The surface this binder covers is mostly a set of beta strands, with a little helix and loop alongside. It belongs to a putative pterin-4-alpha-carbinolamine dehydratase from Alphaproteobacteria, and the binder is a 123-residue nanobody. Nothing here has been assayed: the structures and all effects on binding are a model's predictions.

Target sequence: MAREKLGQEELKSALDALGGWTLAADGLSMQRSFVFKNFSEAFAFMTRVAMAAEQLDHHPDWSNVYKTVDVTLNTHDAGGLTELDFKLAKRINSYFGS

Starting nanobody: DVQLVESGGGLVQPGGSLRLSCAASGFTVIDYTMGWFRQAPGKEREFIGAIQSRSDKIFYAISEKGRFTISRDNSKNTLYLQMNSLRPEDTAVYYCAKRPYGFGNSEEAYDYWGQGTLVTVSS

Backbone model:
């Protein structure tokens, strides 16, 4: 099942490869903050992420204040982090790059 | 006036432990996400971890792998960083910082910073 929780070694390897994300102390979610030049750039980023989330049927827990977007990912049904979280996170990272 | 003062730094041997303190004044620490950062000589400042406002939720940079623990003592209005199994690469100036809202690892989102406390790990 693609929604199974990742094992500890898989998790550490995936986080290292992903880059930029932090891990919750309980190991069940990951987080990254993104800061933009202004609100328009932050909102455009969120719009791109929203489209990716819809395509993957996997949605972030996130908030935005002005030029800052805070994103938390987990898979509630799995009780932790899954391949879907990393698939979405890779998309999110690609929208922030350069 | 918002002020953050780090203390507890010093010289320690590899494998040793230190507990850093961040005394806050001008605001109540539980009301804000509070973070720890460090900057090694010649390197960019890097995120260590943060404790979320009004919550026990804590996030750490993956590189810390359970060696560092963040805690908050609301009665003393103080944030702590417990560092264990210290290595020479942990040598840096350690900073605590306050976020006005939200939570996360981006240093640009933190509005008030302490002056830092130096930790030197040397054999």

Numbering runs sequentially along each chain and follows no antibody scheme. Every mutation is in the nanobody, whose binding loops are called CDRs. Each mutant is built from the working design, the best so far, and compared with it.

## Tyr101Glu

Does Tyr101Glu leave the nanobody binding better or worse than the starting design?

Result: Far worse, the model predicts. Tyr101, in CDR3, rests against the target's Val65, and with glutamate there is no convincing bound arrangement. A charged carboxylate is probably a poor substitute for an aromatic ring beside a nonpolar valine. Tyr101 stays.

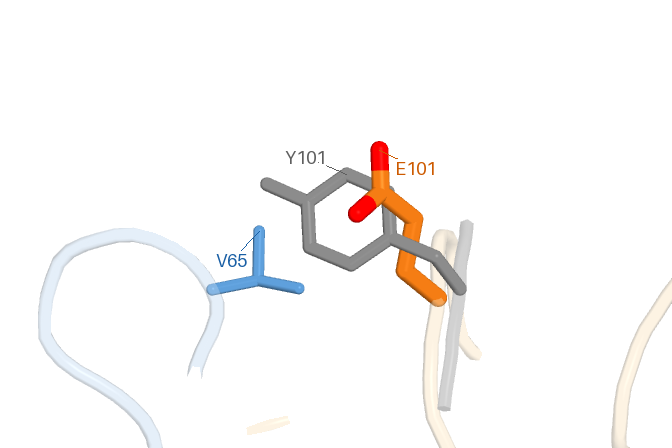
Tyr101Glu near target Val65, with the old side chain in gray, the new one in orange and target residues in blue. Each close-up shows one of several predicted models, with close polar atoms joined by dashes; the description keeps to bonds found in a majority of the models.

## Ile58Thr

What would you expect from Ile58Thr?

Result: Expect stronger binding. This CDR2 position makes a backbone-to-backbone hydrogen bond with the target's Ala25 both before and after, so the contacts don't explain the gain. Threonine keeps isoleucine's strand-friendly branching and may be more comfortable in water. Thr58 joins the working design.

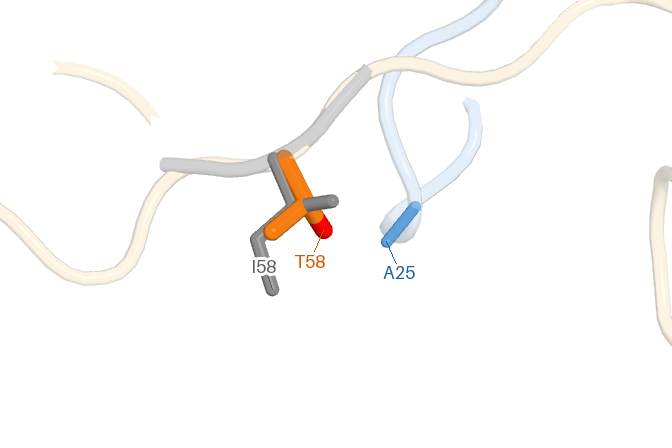
Ile58Thr beside target Ala25.

## Ser106Asp

Would dropping Ser106Asp from the panel mean missing a better binder?

Result: No, predicted binding falls sharply. Ser106, in CDR3, lies against the target's Ser33, whereas the aspartate mutant cannot be placed reliably. One plausible reason is the cost of stripping water from a negative charge so close to the target's strand. The mutation is set aside.

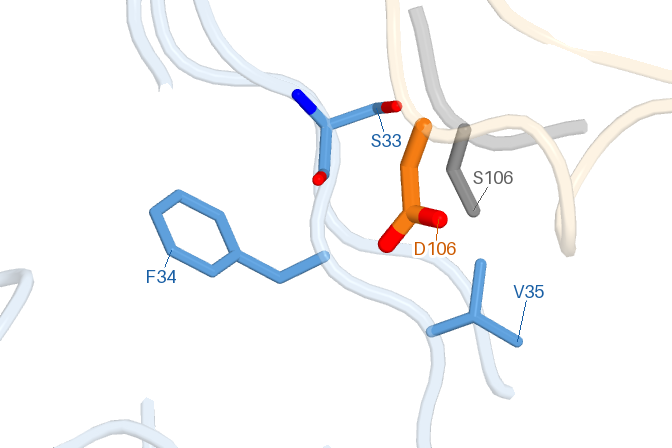
Ser106Asp with target Ser33, Phe34 and Val35.

## Tyr101Leu

Is binding better or worse with Tyr101Leu?

Result: Much worse, by prediction. Leucine might seem a natural partner for the target's Val65, which tyrosine contacts, yet no dependable complex emerges. Since glutamate also fares badly, the position seems to need something of tyrosine's reach or flat shape, beyond mere greasiness. Tyrosine remains.

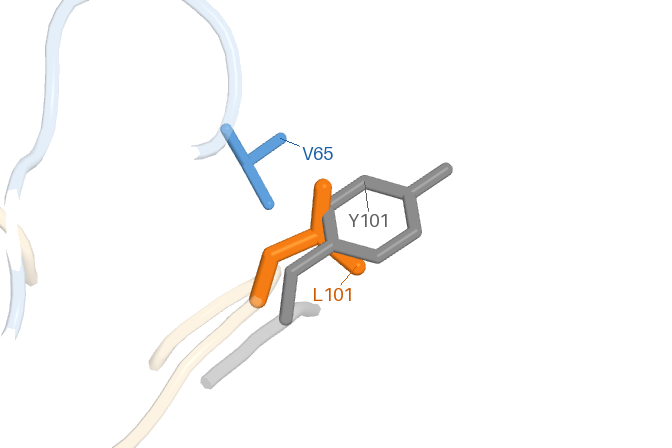
Tyr101Leu next to target Val65.

## Gly104Ser

What should happen if the nanobody carries Gly104Ser?

Result: Expect far weaker binding. Gly104, in CDR3, only grazes the target's Gln31 and Ser33, but serine leaves the binding mode uncertain. The flanking nanobody residues, Phe103 and Asn105, both hydrogen-bond to the target through their backbones, and glycine may permit the bend or close approach they need. It is kept.

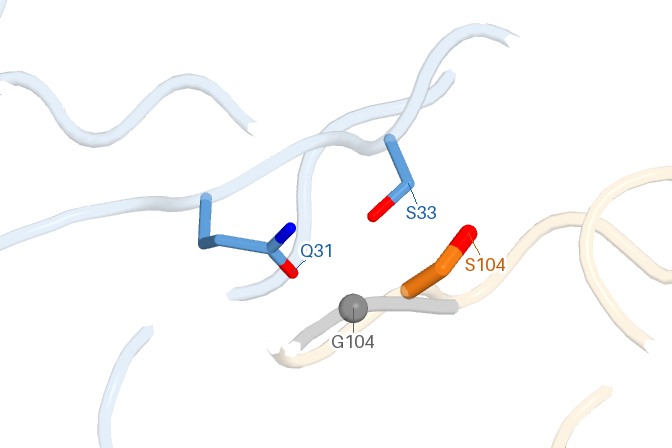
Gly104Ser with target Gln31 and Ser33.

## Gly104Tyr

If we skipped Gly104Tyr, would we overlook a better binder?

Result: No, modelled binding is far poorer. Glycine's light contact with target Gln31 and Ser33 could suggest space to fill, but with tyrosine the model finds no credible fit. Given the serine outcome, the loop may have trouble accepting even a small side chain here. The working design stands.

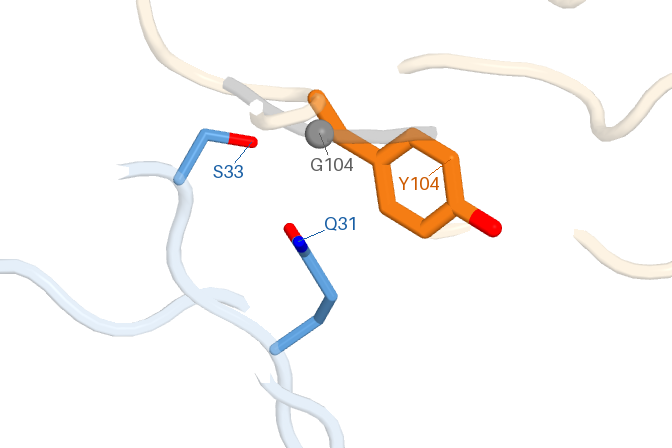
Gly104Tyr laid onto the working design's pose, near target Gln31 and Ser33.

## Ala109Leu

Does Ala109Leu help or hurt binding?

Result: It is predicted to hurt badly. Ala109, in CDR3, just brushes the target's Val35 and Thr68, and the leucine mutant has no well-defined position on the target. The larger side chain may crowd this spot or reshape the loop. Alanine stays.

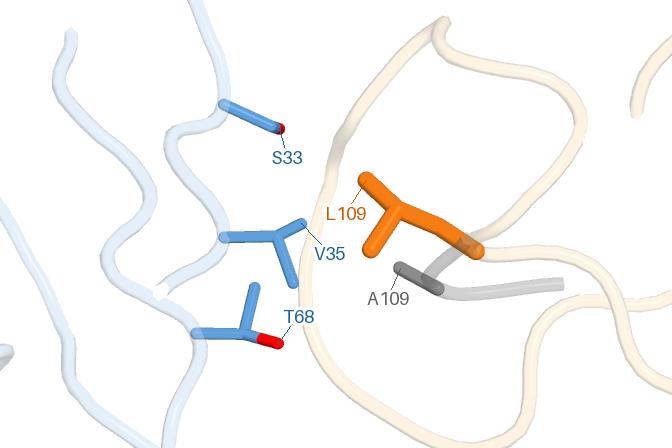
Ala109Leu with target Ser33, Val35 and Thr68.

## Thr58Ile/Ala109Leu

What would you expect from combining mutations in Thr58Ile/Ala109Leu?

Result: Expect much weaker binding. In the working design, Thr58 bonds to the backbone of target Ala25 and Ala109 skims target Val35 and Thr68. The double mutant yields no trustworthy complex. That fits the single comparisons, which favor both Thr58 and Ala109, so neither mutation goes forward.

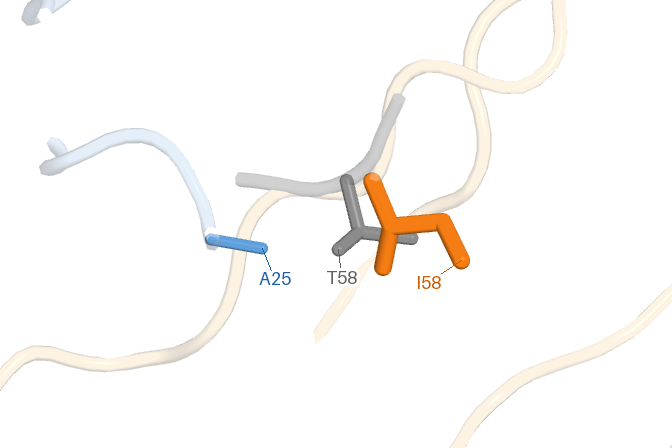
The Thr58Ile mutation beside target Ala25.

## Phe59Leu/Ser106Arg

Would leaving out Phe59Leu/Ser106Arg cost us a better binder?

Result: No, computed binding drops steeply. Phe59, in CDR2, spreads across the target's Thr22, Leu23, Ala24, Met30 and Gln31, while the nanobody's Ser106 meets target Ser33. With both replaced, the docking becomes unreliable. Leucine may cover the patch less well, or arginine may be too bulky, but the pair cannot tell us which matters. Both are discarded.

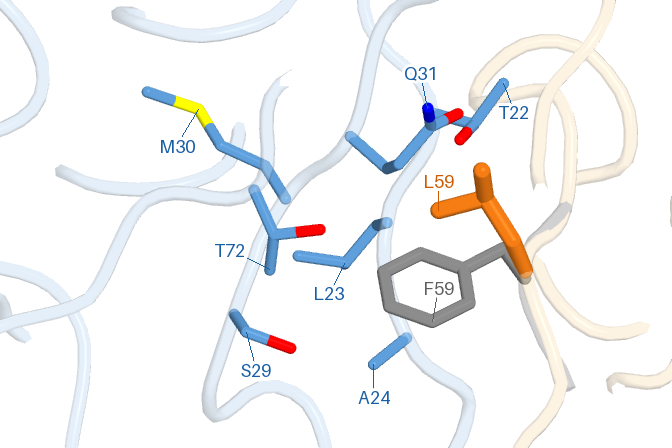
Phe59Leu laid onto the working design's pose, with target residues including Thr22, Leu23, Ala24, Met30 and Gln31.

## Ser106Asn

Does Ser106Asn bind better or worse than the working design?

Result: Better, according to the model. Asparagine keeps serine's contact with the target's Ser33, adds a hydrogen bond to that residue's backbone and reaches target Val35. Aspartate is about the same size, so the difference between them probably lies in the amide, which is neutral and can donate hydrogen bonds. Asn106 is carried forward.

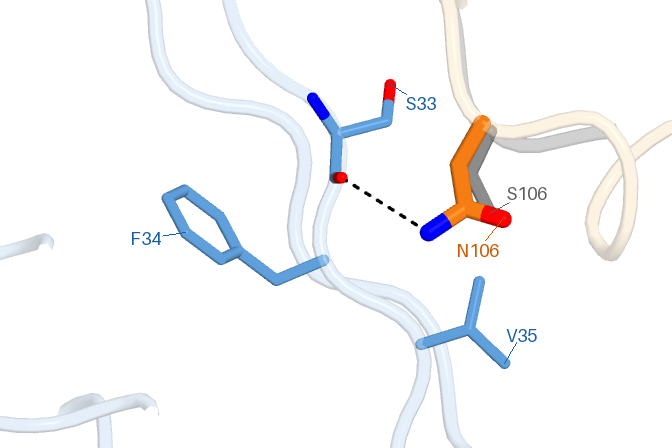
Ser106Asn with target Ser33, Phe34 and Val35.

## Gly104Pro/Ala109Gly

How should Gly104Pro/Ala109Gly fare against the target?

Result: Expect a large loss of binding. The original residues make only glancing contacts, Gly104 with target Gln31 and Ser33, and Ala109 with target Val35 and Thr68. Even so, the mutant lacks a clear binding mode. Proline restricts a backbone and glycine loosens it, so either could disturb CDR3. Neither is adopted.

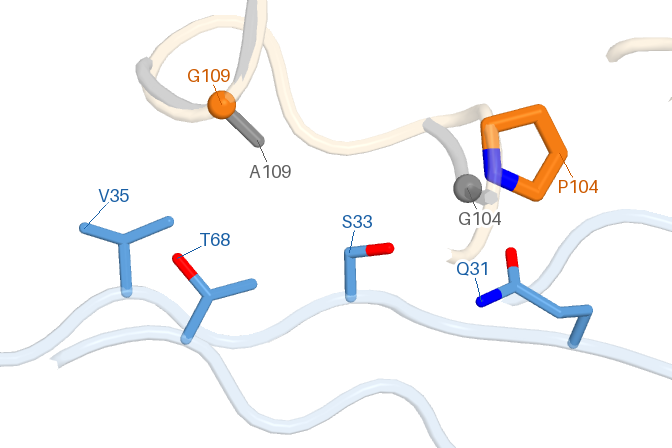
Gly104Pro/Ala109Gly laid onto the working design's pose, with target Gln31, Ser33, Val35 and Thr68.

## Thr58Tyr/Arg99Tyr

Would a panel without Thr58Tyr/Arg99Tyr be missing a better binder?

Result: No, its predicted binding is far weaker. Tyr58 keeps the backbone bond to target Ala25 and also leans on that residue. In CDR3, Arg99 hydrogen-bonds to target Ser33 and forms a salt bridge with target Asp70. Tyr99 hydrogen-bonds to both and presses against the aspartate, but offers no positive charge.

Elsewhere, the nanobody's Asn105 gains hydrogen bonds to target Thr22 and Gln31, while its Ile62 loses touch with target Leu15. The lost salt bridge may outweigh the new contacts, although neither mutation is tested alone. The working design is unchanged.

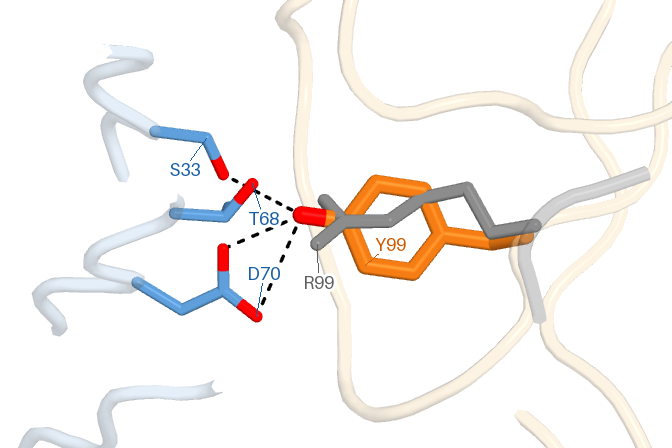
Arg99Tyr with target Ser33, Thr68 and Asp70.

## Gly104His

Does Gly104His strengthen or weaken binding?

Result: It weakens predicted binding greatly. Where glycine sits lightly by the target's Gln31 and Ser33, histidine leaves the model unsure of the complex. Its ring can form hydrogen bonds, as serine and tyrosine can, but glycine's small size or backbone freedom seems to matter more. Gly104 remains.

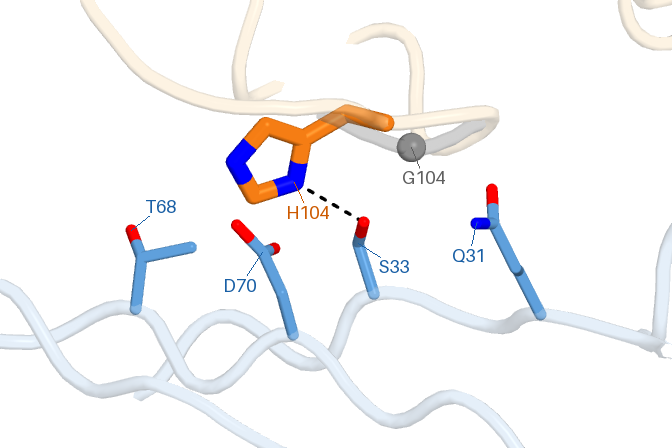
Gly104His with target Gln31, Ser33, Thr68 and Asp70.

## Ala109Ser

What would you expect Ala109Ser to do?

Result: Expect far weaker binding. Serine grazes the target's Val35 and Thr68 much as alanine does, and the differences appear elsewhere. The nanobody's Arg99 loses its hydrogen bond to target Ser33, its Phe103 loses a backbone bond to target Asp70, and its Ile62 parts from target Leu15. Its Asn105 does gain a backbone bond to target Gln31.

The added hydroxyl may shift how the nanobody sits. Together with leucine, this suggests a position sensitive to both bulk and polarity. Ala109 is retained.

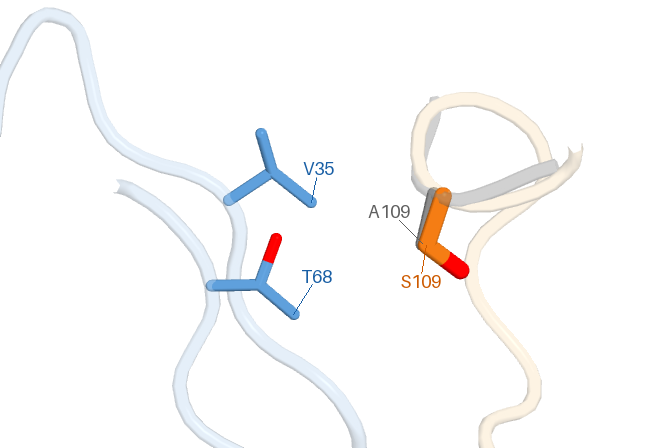
Ala109Ser near target Val35 and Thr68.

## Arg99Ser

Would we miss a better binder by passing over Arg99Ser?

Result: No, binding is predicted to decline severely. Arginine's salt bridge to target Asp70 and hydrogen bond to target Ser33 give way to a complex too uncertain to interpret. Serine is short and neutral, so this single mutation supports the idea that reach and positive charge count here. Arg99 stays.

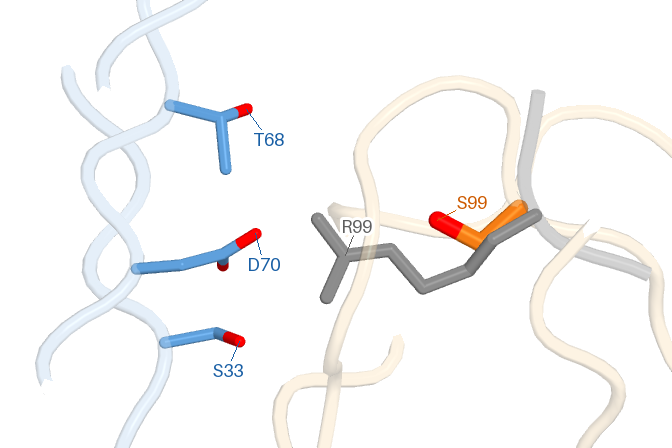
Arg99Ser with target Ser33, Thr68 and Asp70.

## Phe59Tyr/Asn106Ala

Is Phe59Tyr/Asn106Ala better or worse than the working design?

Result: Better, in the prediction. Tyr59 keeps the ring's contacts with the target's Thr22, Leu23, Ala24, Met30 and Gln31, and also touches and hydrogen-bonds to target Ser29. Ala106 still rests on target Ser33, but gives up asparagine's bond to that backbone and its contact with target Val35.

The tyrosine hydroxyl is an appealing explanation, yet alanine could also suit the loop, and their effects can't be separated. Both enter the working design.

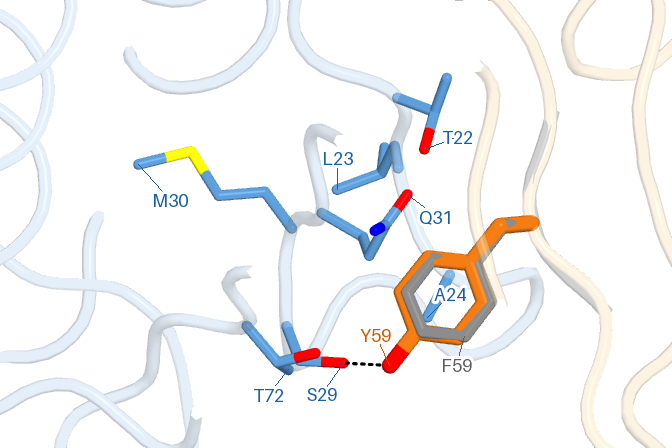
Phe59Tyr among target residues including Thr22, Leu23, Ala24, Ser29, Met30 and Gln31.

## Tyr59Lys

What should we expect when Tyr59Lys meets the target?

Result: Expect much weaker binding. Tyr59 covers the target from Thr22 to Ala24 and from Ser29 to Gln31, while the lysine mutant finds no convincing placement. A flexible, charged chain probably cannot stand in for a broad ring on this patch. Tyr59 is kept.

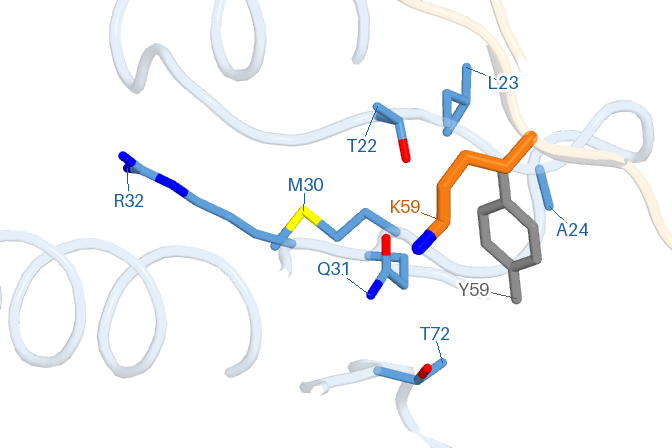
Tyr59Lys laid onto the working design's pose, with target residues including Thr22, Leu23, Ala24, Met30 and Gln31.

## What this target wants

The best design of the series is Ile58Thr/Phe59Tyr/Ser106Ala relative to the start. It is predicted to bind far better than the starting nanobody, and its interface is modelled with confidence.

Final nanobody: DVQLVESGGGLVQPGGSLRLSCAASGFTVIDYTMGWFRQAPGKEREFIGAIQSRSDKTYYAISEKGRFTISRDNSKNTLYLQMNSLRPEDTAVYYCAKRPYGFGNAEEAYDYWGQGTLVTVSS

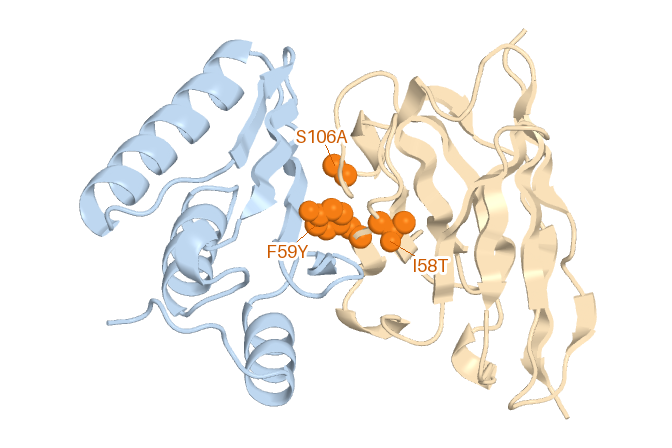
The whole final complex, with the target in pale blue, the nanobody in pale orange and the side chains that differ from the start as orange spheres.

Around CDR2, the predictions favor backbone pairing beside an aromatic ring. The nanobody's Thr58 and Tyr60 bond to the backbones of target Ala25 and Leu23, respectively, with threonine preferred over isoleucine at 58. Between them, Tyr59 covers a broad patch and reaches target Ser29. Framework residues Phe47, Ile62 and Lys65 add contacts with target Thr22, Leu15 and Leu23, in that order.

In CDR3, they favor a long, positive Arg99 facing target Asp70 and an aromatic Tyr101 on target Val65. The nanobody's Phe103 and Asn105 supply hydrogen bonds around target Ser33, and its Glu108 lies against target Val35. Position 106 appears to suit compact, neutral side chains: asparagine beats serine, and alanine does well alongside Tyr59.

The predictions argue against lysine at nanobody position 59, serine at 99, glutamate or leucine at 101, and aspartate at 106. They also favor leaving Gly104 and Ala109 alone. Both make very little contact with the target, yet every mutant that alters either is predicted to bind far worse.